Nanobody design against a Flavobacteriales sorting domain

The most distinctive residue of the site was a tyrosine, set in a short loop between a glycine and an isoleucine, with a glutamate and an arginine just before them. The neighbouring strands carried mostly aliphatic side chains. The target was a secretion system C-terminal sorting domain-containing protein from a Flavobacteriales bacterium, possibly just one domain of it, and the binder was a 122-residue nanobody, numbered here sequentially. All structures and effects on binding were computed predictions, and none was measured.

Target sequence: MDSSEIDLRISPNPANDYINVEVDFKSQPSEIVLISERGYIYFKKDISSIRSSQEFTVDISTVPAGKYLVTVVNGKTYTTPQKLVVVR

Starting nanobody: QVQLQESGGGLVQAGGSLRLSCAASGTIDYPHPMGWYRQAPGKEREFVATILNKEFASYADSVKGRFTISRDNAKNTVYLQMNSLKPEDTAVYYCAVTDLSGGGPADEYRYWGQGTQVTVSS

The two are predicted to dock like this:
Amino acid sequence: MDSSEIDLRISPNPANDYINVEVDFKSQPSEIVLISERGYIYFKKDISSIRSSQEFTVDISTVPAGKYLVTVVNGKTYTTPQKLVVVR
Amino acid sequence: QVQLQESGGGLVQAGGSLRLSCAASGTIDYPHPMGWYRQAPGKEREFVATILNKEFASYADSVKGRFTISRDNAKNTVYLQMNSLKPEDTAVYYCAVTDLSGGGPADEYRYWGQGTQVTVSS
Repeated sequence: MDSSEIDLRISPNPANDYINVEVDFKSQPSEIVLISERGYIYFKKDISSIRSSQEFTVDISTVPAGKYLVTVVNGKTYTTPQKLVVVR
Repeated sequence: QVQLQESGGGLVQAGGSLRLSCAASGTIDYPHPMGWYRQAPGKEREFVATILNKEFASYADSVKGRFTISRDNAKNTVYLQMNSLKPEDTAVYYCAVTDLSGGGPADEYRYWGQGTQVTVSS
């Protein structure tokens, strides 16, 4: 699986109801995805409308407490995943 | 639609090793985790290992240190190297692929192989 050269930064970590996401895509991002450690998708949000900002907030209040990988997908490429801990 | 073909199962003595392979074919438009689950008779299917890429693999506690998952992205194939096998590892091992086009917390692996039997004799 090819990783992109694109940096992904998230805060806070641990997180509760939201995360701030900073990503530097060379092209328009499509989706942000939270994947559980067991490979299940717990959250996917369309972010294709975010054109001029490299930083945005994602509401994760519906995501159960646990450990996740966070990545931003753009077509067939994705950012290097970042670990996220969700606390409740 | 994705088709999964497992291979590499068999009978092995305790302490031995096996390597499972799973080739995925079909159309998947997104990066997709691949993994292994197993089911022993009379038990629920349980998680064994999953991999997104070389740096992001996860294992069940019962197999950590003994099993290694790896992936060949060019062949869309996942491997499970099983070392130091124990009779408790006896199960049907299933390959699974997560379809990132699905969503929501209730979604599970969308595609499953037919399974390959691993039997570890004492």

The starting design had no reliable placement on the target. Each mutant was made from the best design so far and compared with it, and its changes were kept only where stated.

The first mutant, G102A/E108P, added a methyl group and replaced an acid with proline in CDR3, where neither original residue had a dependable partner. The predicted hold on the target was unchanged, and the binder remained without a settled position.

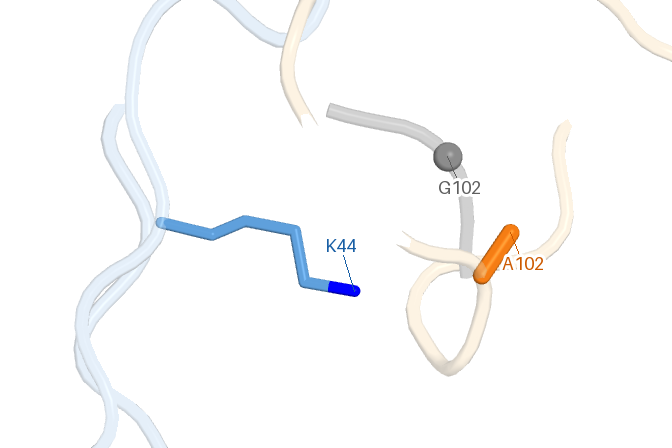
G102A is shown near target K44, with the old side chain gray, the new one orange and target residues blue. Dashes in these pictures mark polar contacts in a single prediction; the text goes by what most predictions agree on, which may be fewer bonds.

P31A/T98V removed a proline from CDR1 and a hydroxyl from the base of CDR3, both without known contacts. It appeared to have no effect on predicted binding. The placement was still too uncertain to show what either position needed.

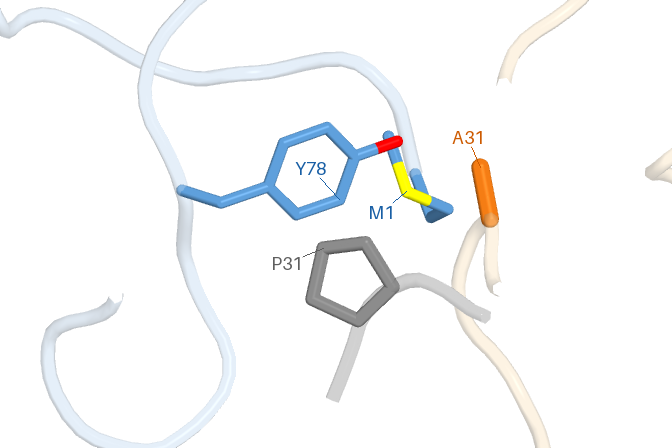
P31A is shown with target M1 and Y78, the old binder laid onto the new pose.

T98A shortened that same CDR3 threonine, which had no established partner. Computed engagement was comparable to that of the best design so far, and no convincing interface emerged.

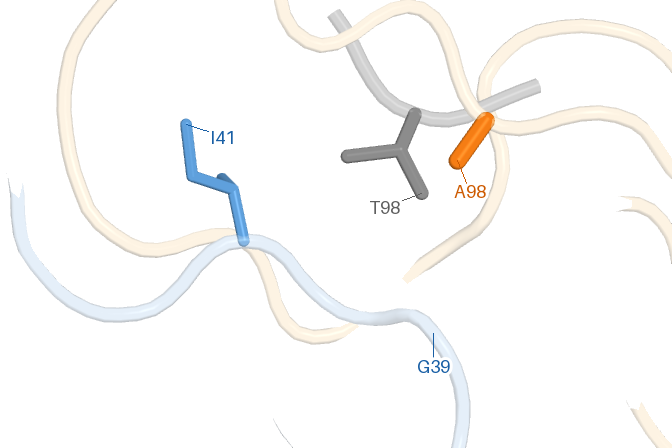
T98A is shown with target G39 and I41.

G102A/D107S paired the earlier alanine with the loss of a CDR3 acid, again at positions with no defined contacts. The mutant was predicted to be on par with the starting design. The backbone of binder A102 hydrogen-bonded to target K44 and binder S107 grazed target Y40, but these contacts brought no advantage.

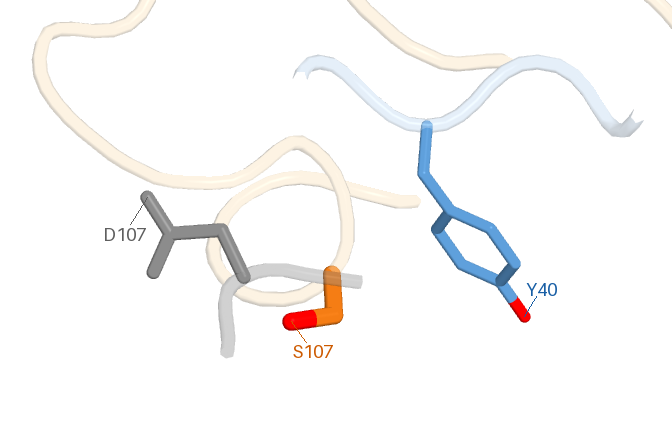
D107S is shown with target Y40.

F56Y/G104E added a hydroxyl in CDR2 and an acid in CDR3, where the old residues had no reliable contacts. This binder was expected to bind about as strongly as before. It too found no definite position.

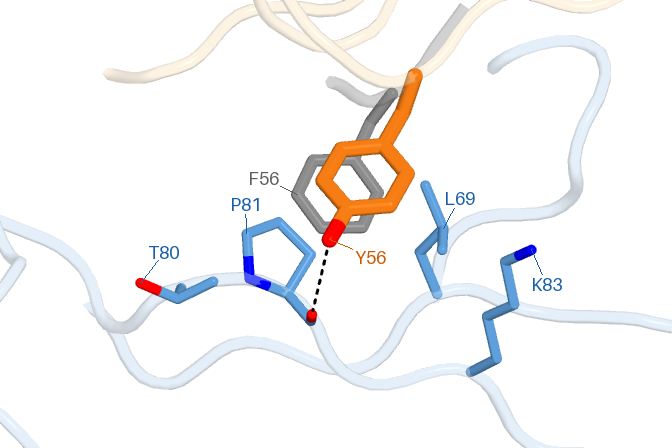
F56Y is shown with target L69, T80, P81 and K83.

L100I/G102L reshaped one hydrophobic side chain in CDR3 and added another, at positions still lacking clear partners. The modelled hold stayed about the same, and the extra nonpolar bulk did not settle the binder.

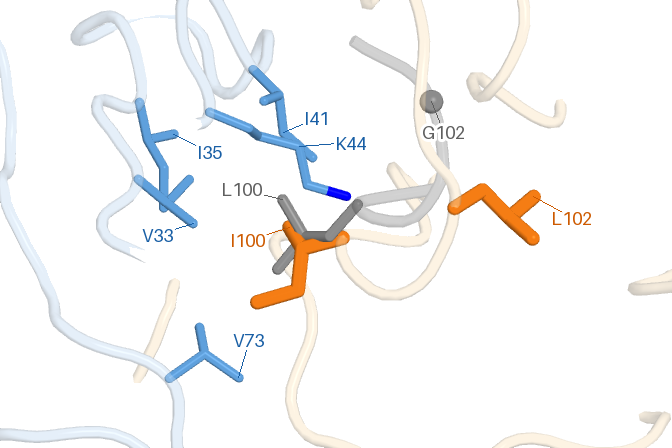
L100I and G102L are shown with target V33, I35, I41, K44 and V73.

T50F/A106G put an aromatic ring in CDR2 and removed a methyl from CDR3, where neither old residue had an assignable contact. It appeared to improve predicted binding and became the best design so far. The binder now had a defined pose, with F50 against target R38 and G39 and the G106 backbone hydrogen-bonded to the backbone of target I41. A ring can lie flat over a glycine, and the flexibility of G106 may have allowed the backbone pairing, but the two contributions were not separated.

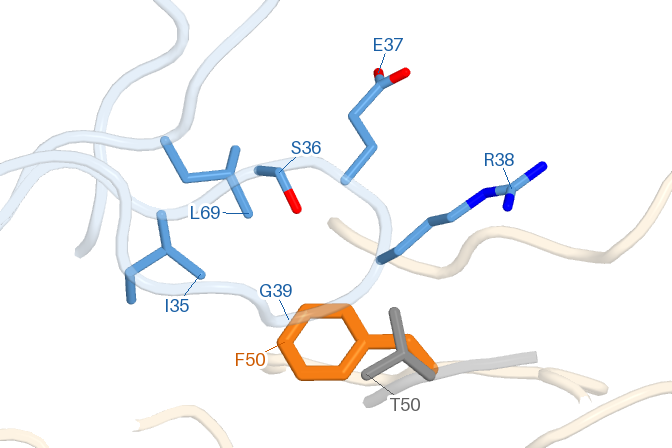
T50F is shown with target I35, S36, E37, R38, G39 and L69.

L52I/Y109F altered a CDR2 leucine resting on target L69 and P81, and a CDR3 tyrosine that hydrogen-bonded to the backbone of target R38. Predicted engagement was comparable to that of the best design so far. Binder I52 kept the leucine's partners and added a backbone hydrogen bond to target Y78, while F109 only brushed target R38 and G39. Either both changes were mild or they offset each other.

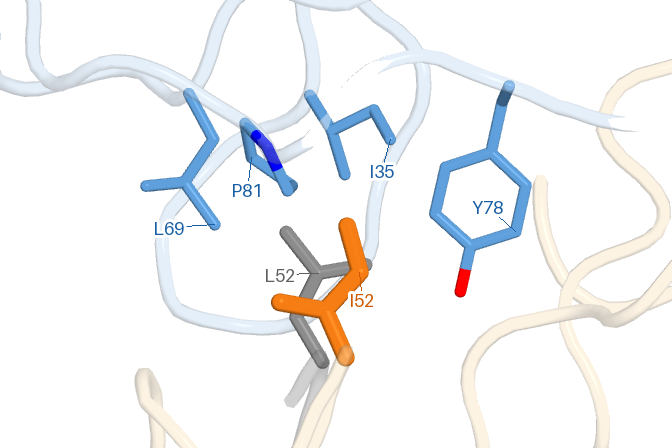
L52I is shown with target I35, L69, Y78 and P81.

D99F replaced a CDR3 aspartate that only skimmed target I41. The computed result was on par with the best design so far. The ring made no closer contact. Binder Y37 and R110 took over from E108 against target Y40, and the hydrogen bonds from binder G106 and Y109 disappeared, which looked like an even trade.

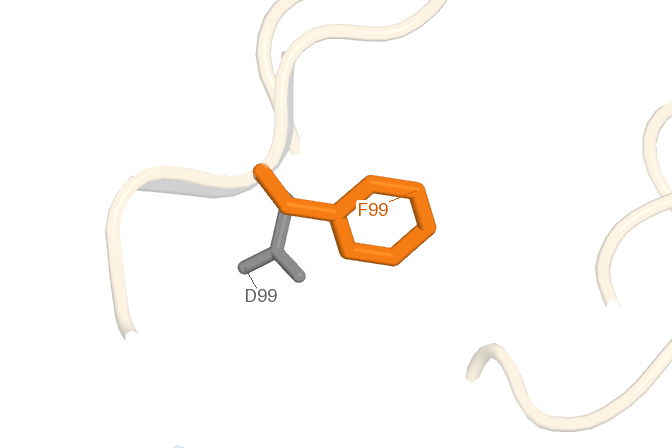
D99F is shown, with no target residue close enough to be drawn.

P33I/S58N changed a CDR1 proline at the fringe of target Y78 and a CDR2 serine hydrogen-bonded to the backbone of target E37. This binder was expected to bind more strongly, and both changes were carried forward. N58 kept the hydrogen bond, and I33 settled against target I35 and I41. Binder D29 formed a salt bridge with target K76, and binder P31 met K76 and T77, while contacts from binder Y30, F56 and T98 were lost. Added aliphatic contact was a plausible cause, though neither change was tested alone.

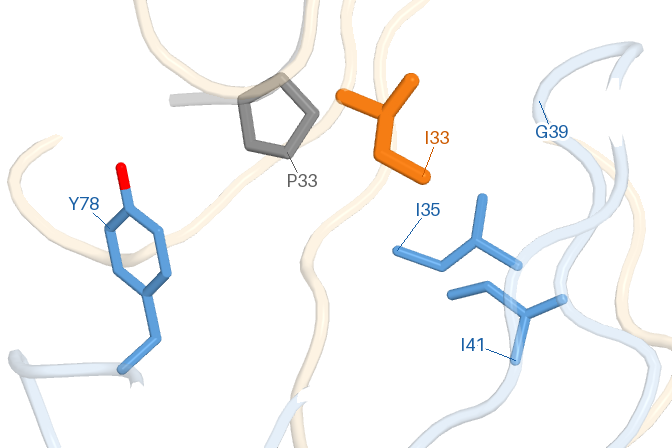
P33I is shown with target I35, G39, I41 and Y78.

D99N neutralized the CDR3 aspartate, then in light contact with target I41 and K44. The predicted hold was unchanged. The asparagine stayed just as peripheral, the backbone of binder L100 gained a hydrogen bond to target K44, and the D29 salt bridge was lost. The charge at position 99 seemed dispensable.

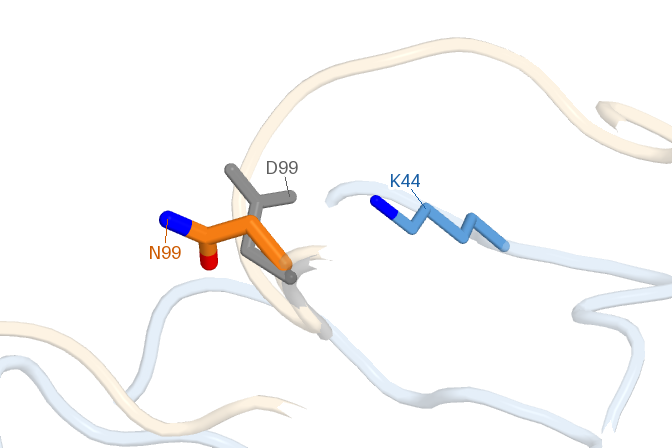
D99N is shown with target K44.

G104K/Y109F changed a CDR3 glycine that grazed target K44 and the tyrosine that now lay against target G39 and Y40, hydrogen-bonding to the G39 backbone. It appeared to leave predicted binding as it was. Binder K104 found no lasting partner, and I33 left target I41. F109 kept the ring contacts without the hydrogen bond, suggesting again that the hydroxyl was not essential.

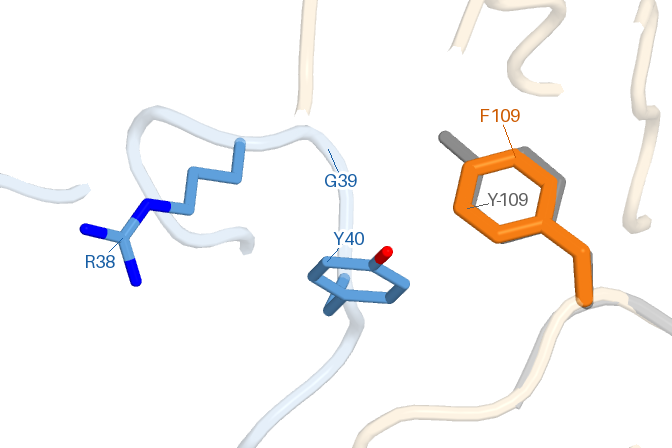
Y109F is shown with target R38, G39 and Y40.

N53S shortened a CDR2 asparagine that both leaned on and hydrogen-bonded to target Y78. Computed engagement improved, and this became the best design so far. The serine hardly reached Y78. Binder T98 regained target I41, but I33 lost it, L100 lost target V73, and G102 lost a backbone hydrogen bond to target E31. The contacts did not explain the gain, although a smaller residue may have eased the fit beside the tyrosine.

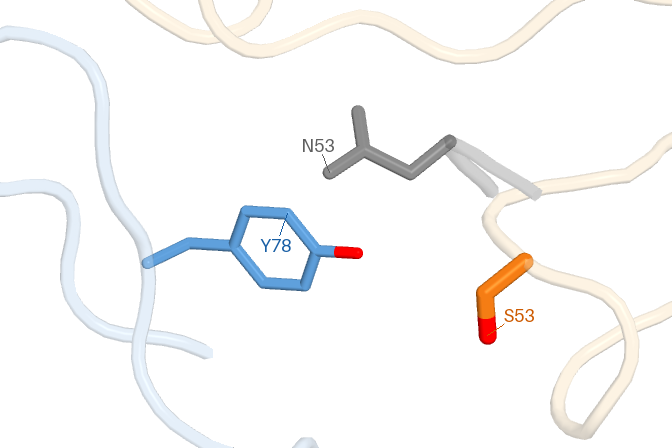
N53S is shown with target Y78, the old binder laid onto the new pose.

P31V/L100H changed two well-engaged residues. The CDR1 proline nestled against target V73 and the stretch from G75 to Y78, while the CDR3 leucine lay on target I35 and I41, its backbone bonded to K44. The mutant was predicted to be far inferior to the best design so far. The pose shifted and V31 had no steady partner. H100 kept the backbone bond but exchanged its nonpolar contacts for a hydrogen bond to target E31, and binder F56, T98 and G106 also lost contacts. Losing either hydrophobic fit could have been responsible.

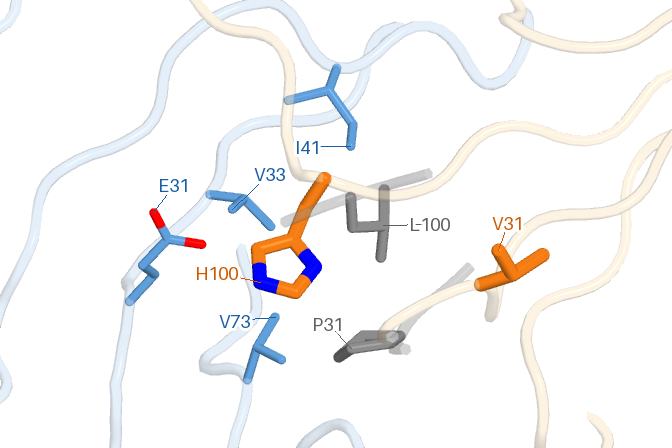
P31V and L100H are shown with target E31, V33, I41 and V73, the old binder laid onto the new pose.

P31T/G103D replaced the same proline, with its broad contact around target K76, and a CDR3 glycine lightly touching target E31 and K44. This binder was expected to bind far less strongly. T31 retained only target K76, D103 made no stable contact, and binder G102 lost its backbone bond to target K44. New contacts from binder Y30 and Y109 did not compensate. Both large losses had removed P31, which suggested that its compact ring suited this loop once the binder was docked, though each included a second change.

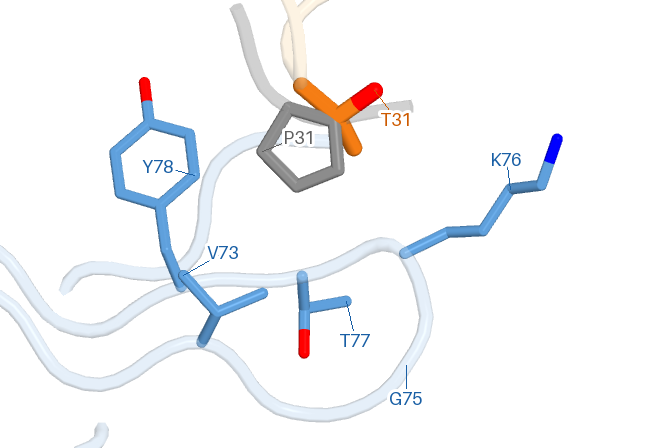
P31T is shown with target V73, G75, K76, T77 and Y78.

F50I/D107N changed the CDR2 ring spanning target I35, E37, R38, G39 and L69, and a CDR3 aspartate resting on target Y40. The modelled hold loosened. Binder I50 reached only R38 and G39, and binder I33 lost G39. Since N107 stayed on Y40, the smaller footprint at position 50 was the likelier cause.

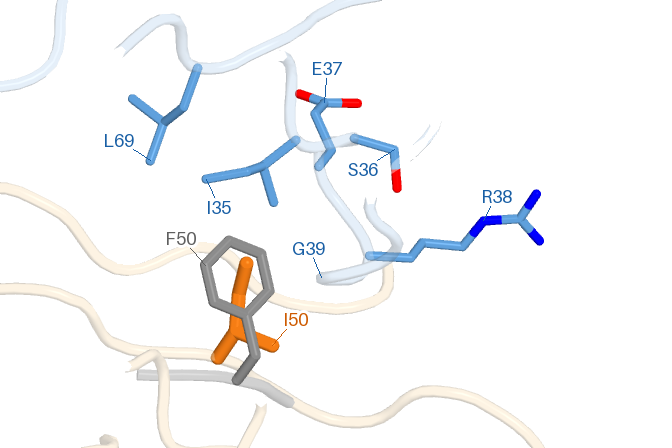
F50I is shown with target I35, S36, E37, R38, G39 and L69.

D107E lengthened the acid lying against target Y40. It appeared to have no effect on predicted binding. The glutamate only skimmed target Y40 and I41, while binder I33, T98 and L100 reshuffled their contacts, with L100 moving from target I41 to V73 and Y78. Close contact at position 107 seemed to matter little.

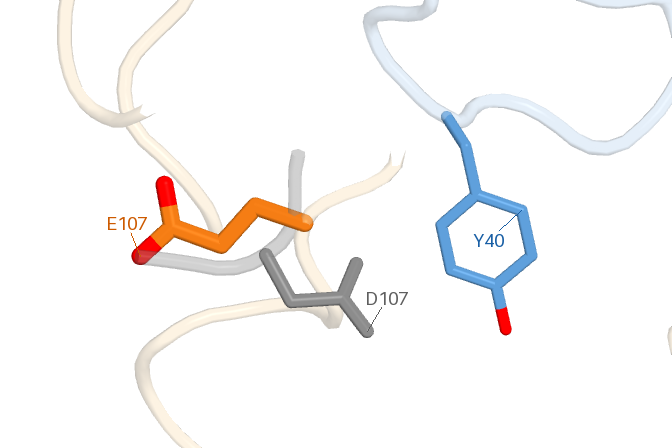
D107E is shown with target Y40.

D99F/S101R changed two marginal CDR3 residues, the aspartate near target I41 and a serine near target E31, K44, V73 and G75. Predicted engagement improved, and the pair was carried forward. F99 only grazed target I41 and K44, and R101 only grazed E31 and K44. Binder L100 regained target V73, while the backbone bonds from G102 to target K44 and from G106 to target I41 were lost. Arginine might have been drawn toward the acidic E31, but no salt bridge appeared. D99F alone had been neutral in an earlier design, so either S101R or the combination may have mattered.

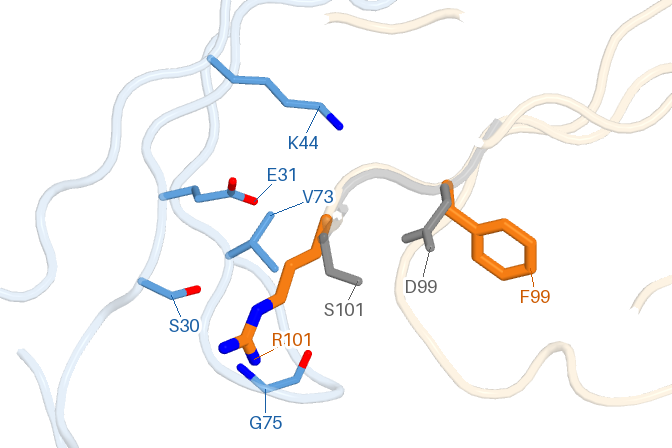
S101R and D99F are shown with target S30, E31, K44, V73 and G75.

G104Y placed a large ring at a CDR3 glycine with no persistent target contact. The mutant was predicted to be inferior to the best design so far. The tyrosine found no partner either. Binder L100, G106 and Y109 gained hydrogen bonds, but D29, P31 and F56 lost packing against target K76, T77 and L69, respectively. The effect was presumably indirect, and perhaps specific to the ring or this background, since glutamate and lysine had been tolerated here in earlier pairs.

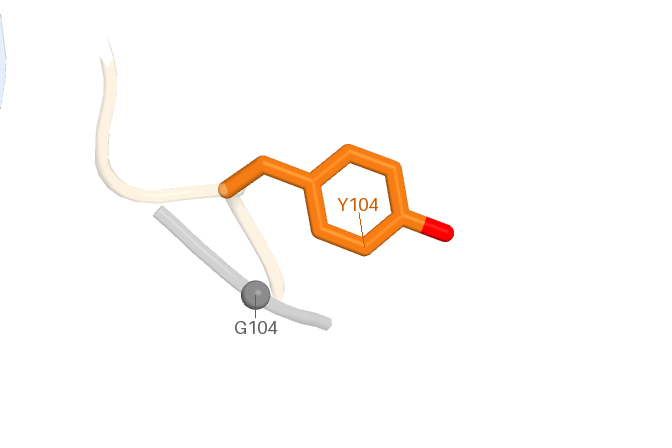
G104Y is shown with the old binder laid onto the new pose and no target residue close enough to be drawn.

The best design overall carried P33I/T50F/N53S/S58N/D99F/S101R/A106G. It was predicted to bind far better than the start, with an interface modelled at moderate confidence.

Final nanobody: QVQLQESGGGLVQAGGSLRLSCAASGTIDYPHIMGWYRQAPGKEREFVAFILSKEFANYADSVKGRFTISRDNAKNTVYLQMNSLKPEDTAVYYCAVTFLRGGGPGDEYRYWGQGTQVTVSS

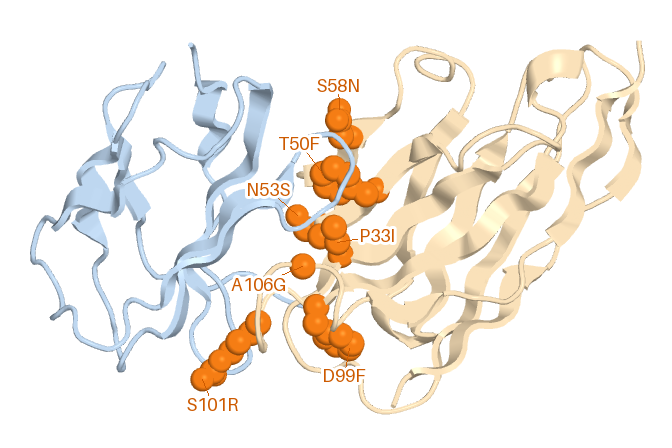
The whole final complex is shown with the target pale blue, the binder pale orange and the side chains that differ from the start as orange spheres.

The predictions favored nonpolar cover over the target's strands and the loop from E37 to I41. The best-supported choices were an aromatic ring at binder position 50, spanning target I35, L69 and E37 to G39, and proline at position 31, against target V73 and K76 to Y78. Aliphatic I33 and L100 shared target I35, T98 met target I41, and L52 and F56 covered the patch around target P81. In the framework, binder F47 lay on target E37 and R38, and Y37 joined CDR3 residue R110 against target Y40. Polar contacts ran from binder N58, Y37 and R110 to the target's loop backbone, from the G102 backbone to target E31, and from D29 to target K76 as a salt bridge.

The predictions also favored serine over asparagine at position 53 and the F99/R101 pair, while tolerating modest changes at 52, 107 and 109. They argued against tyrosine at 104 and, on the evidence of paired changes, against replacing P31, shrinking F50 or putting a polar residue at 100. Extra hydrogen bonds were a poor guide, and this target appeared to reward keeping the hydrophobic contacts intact.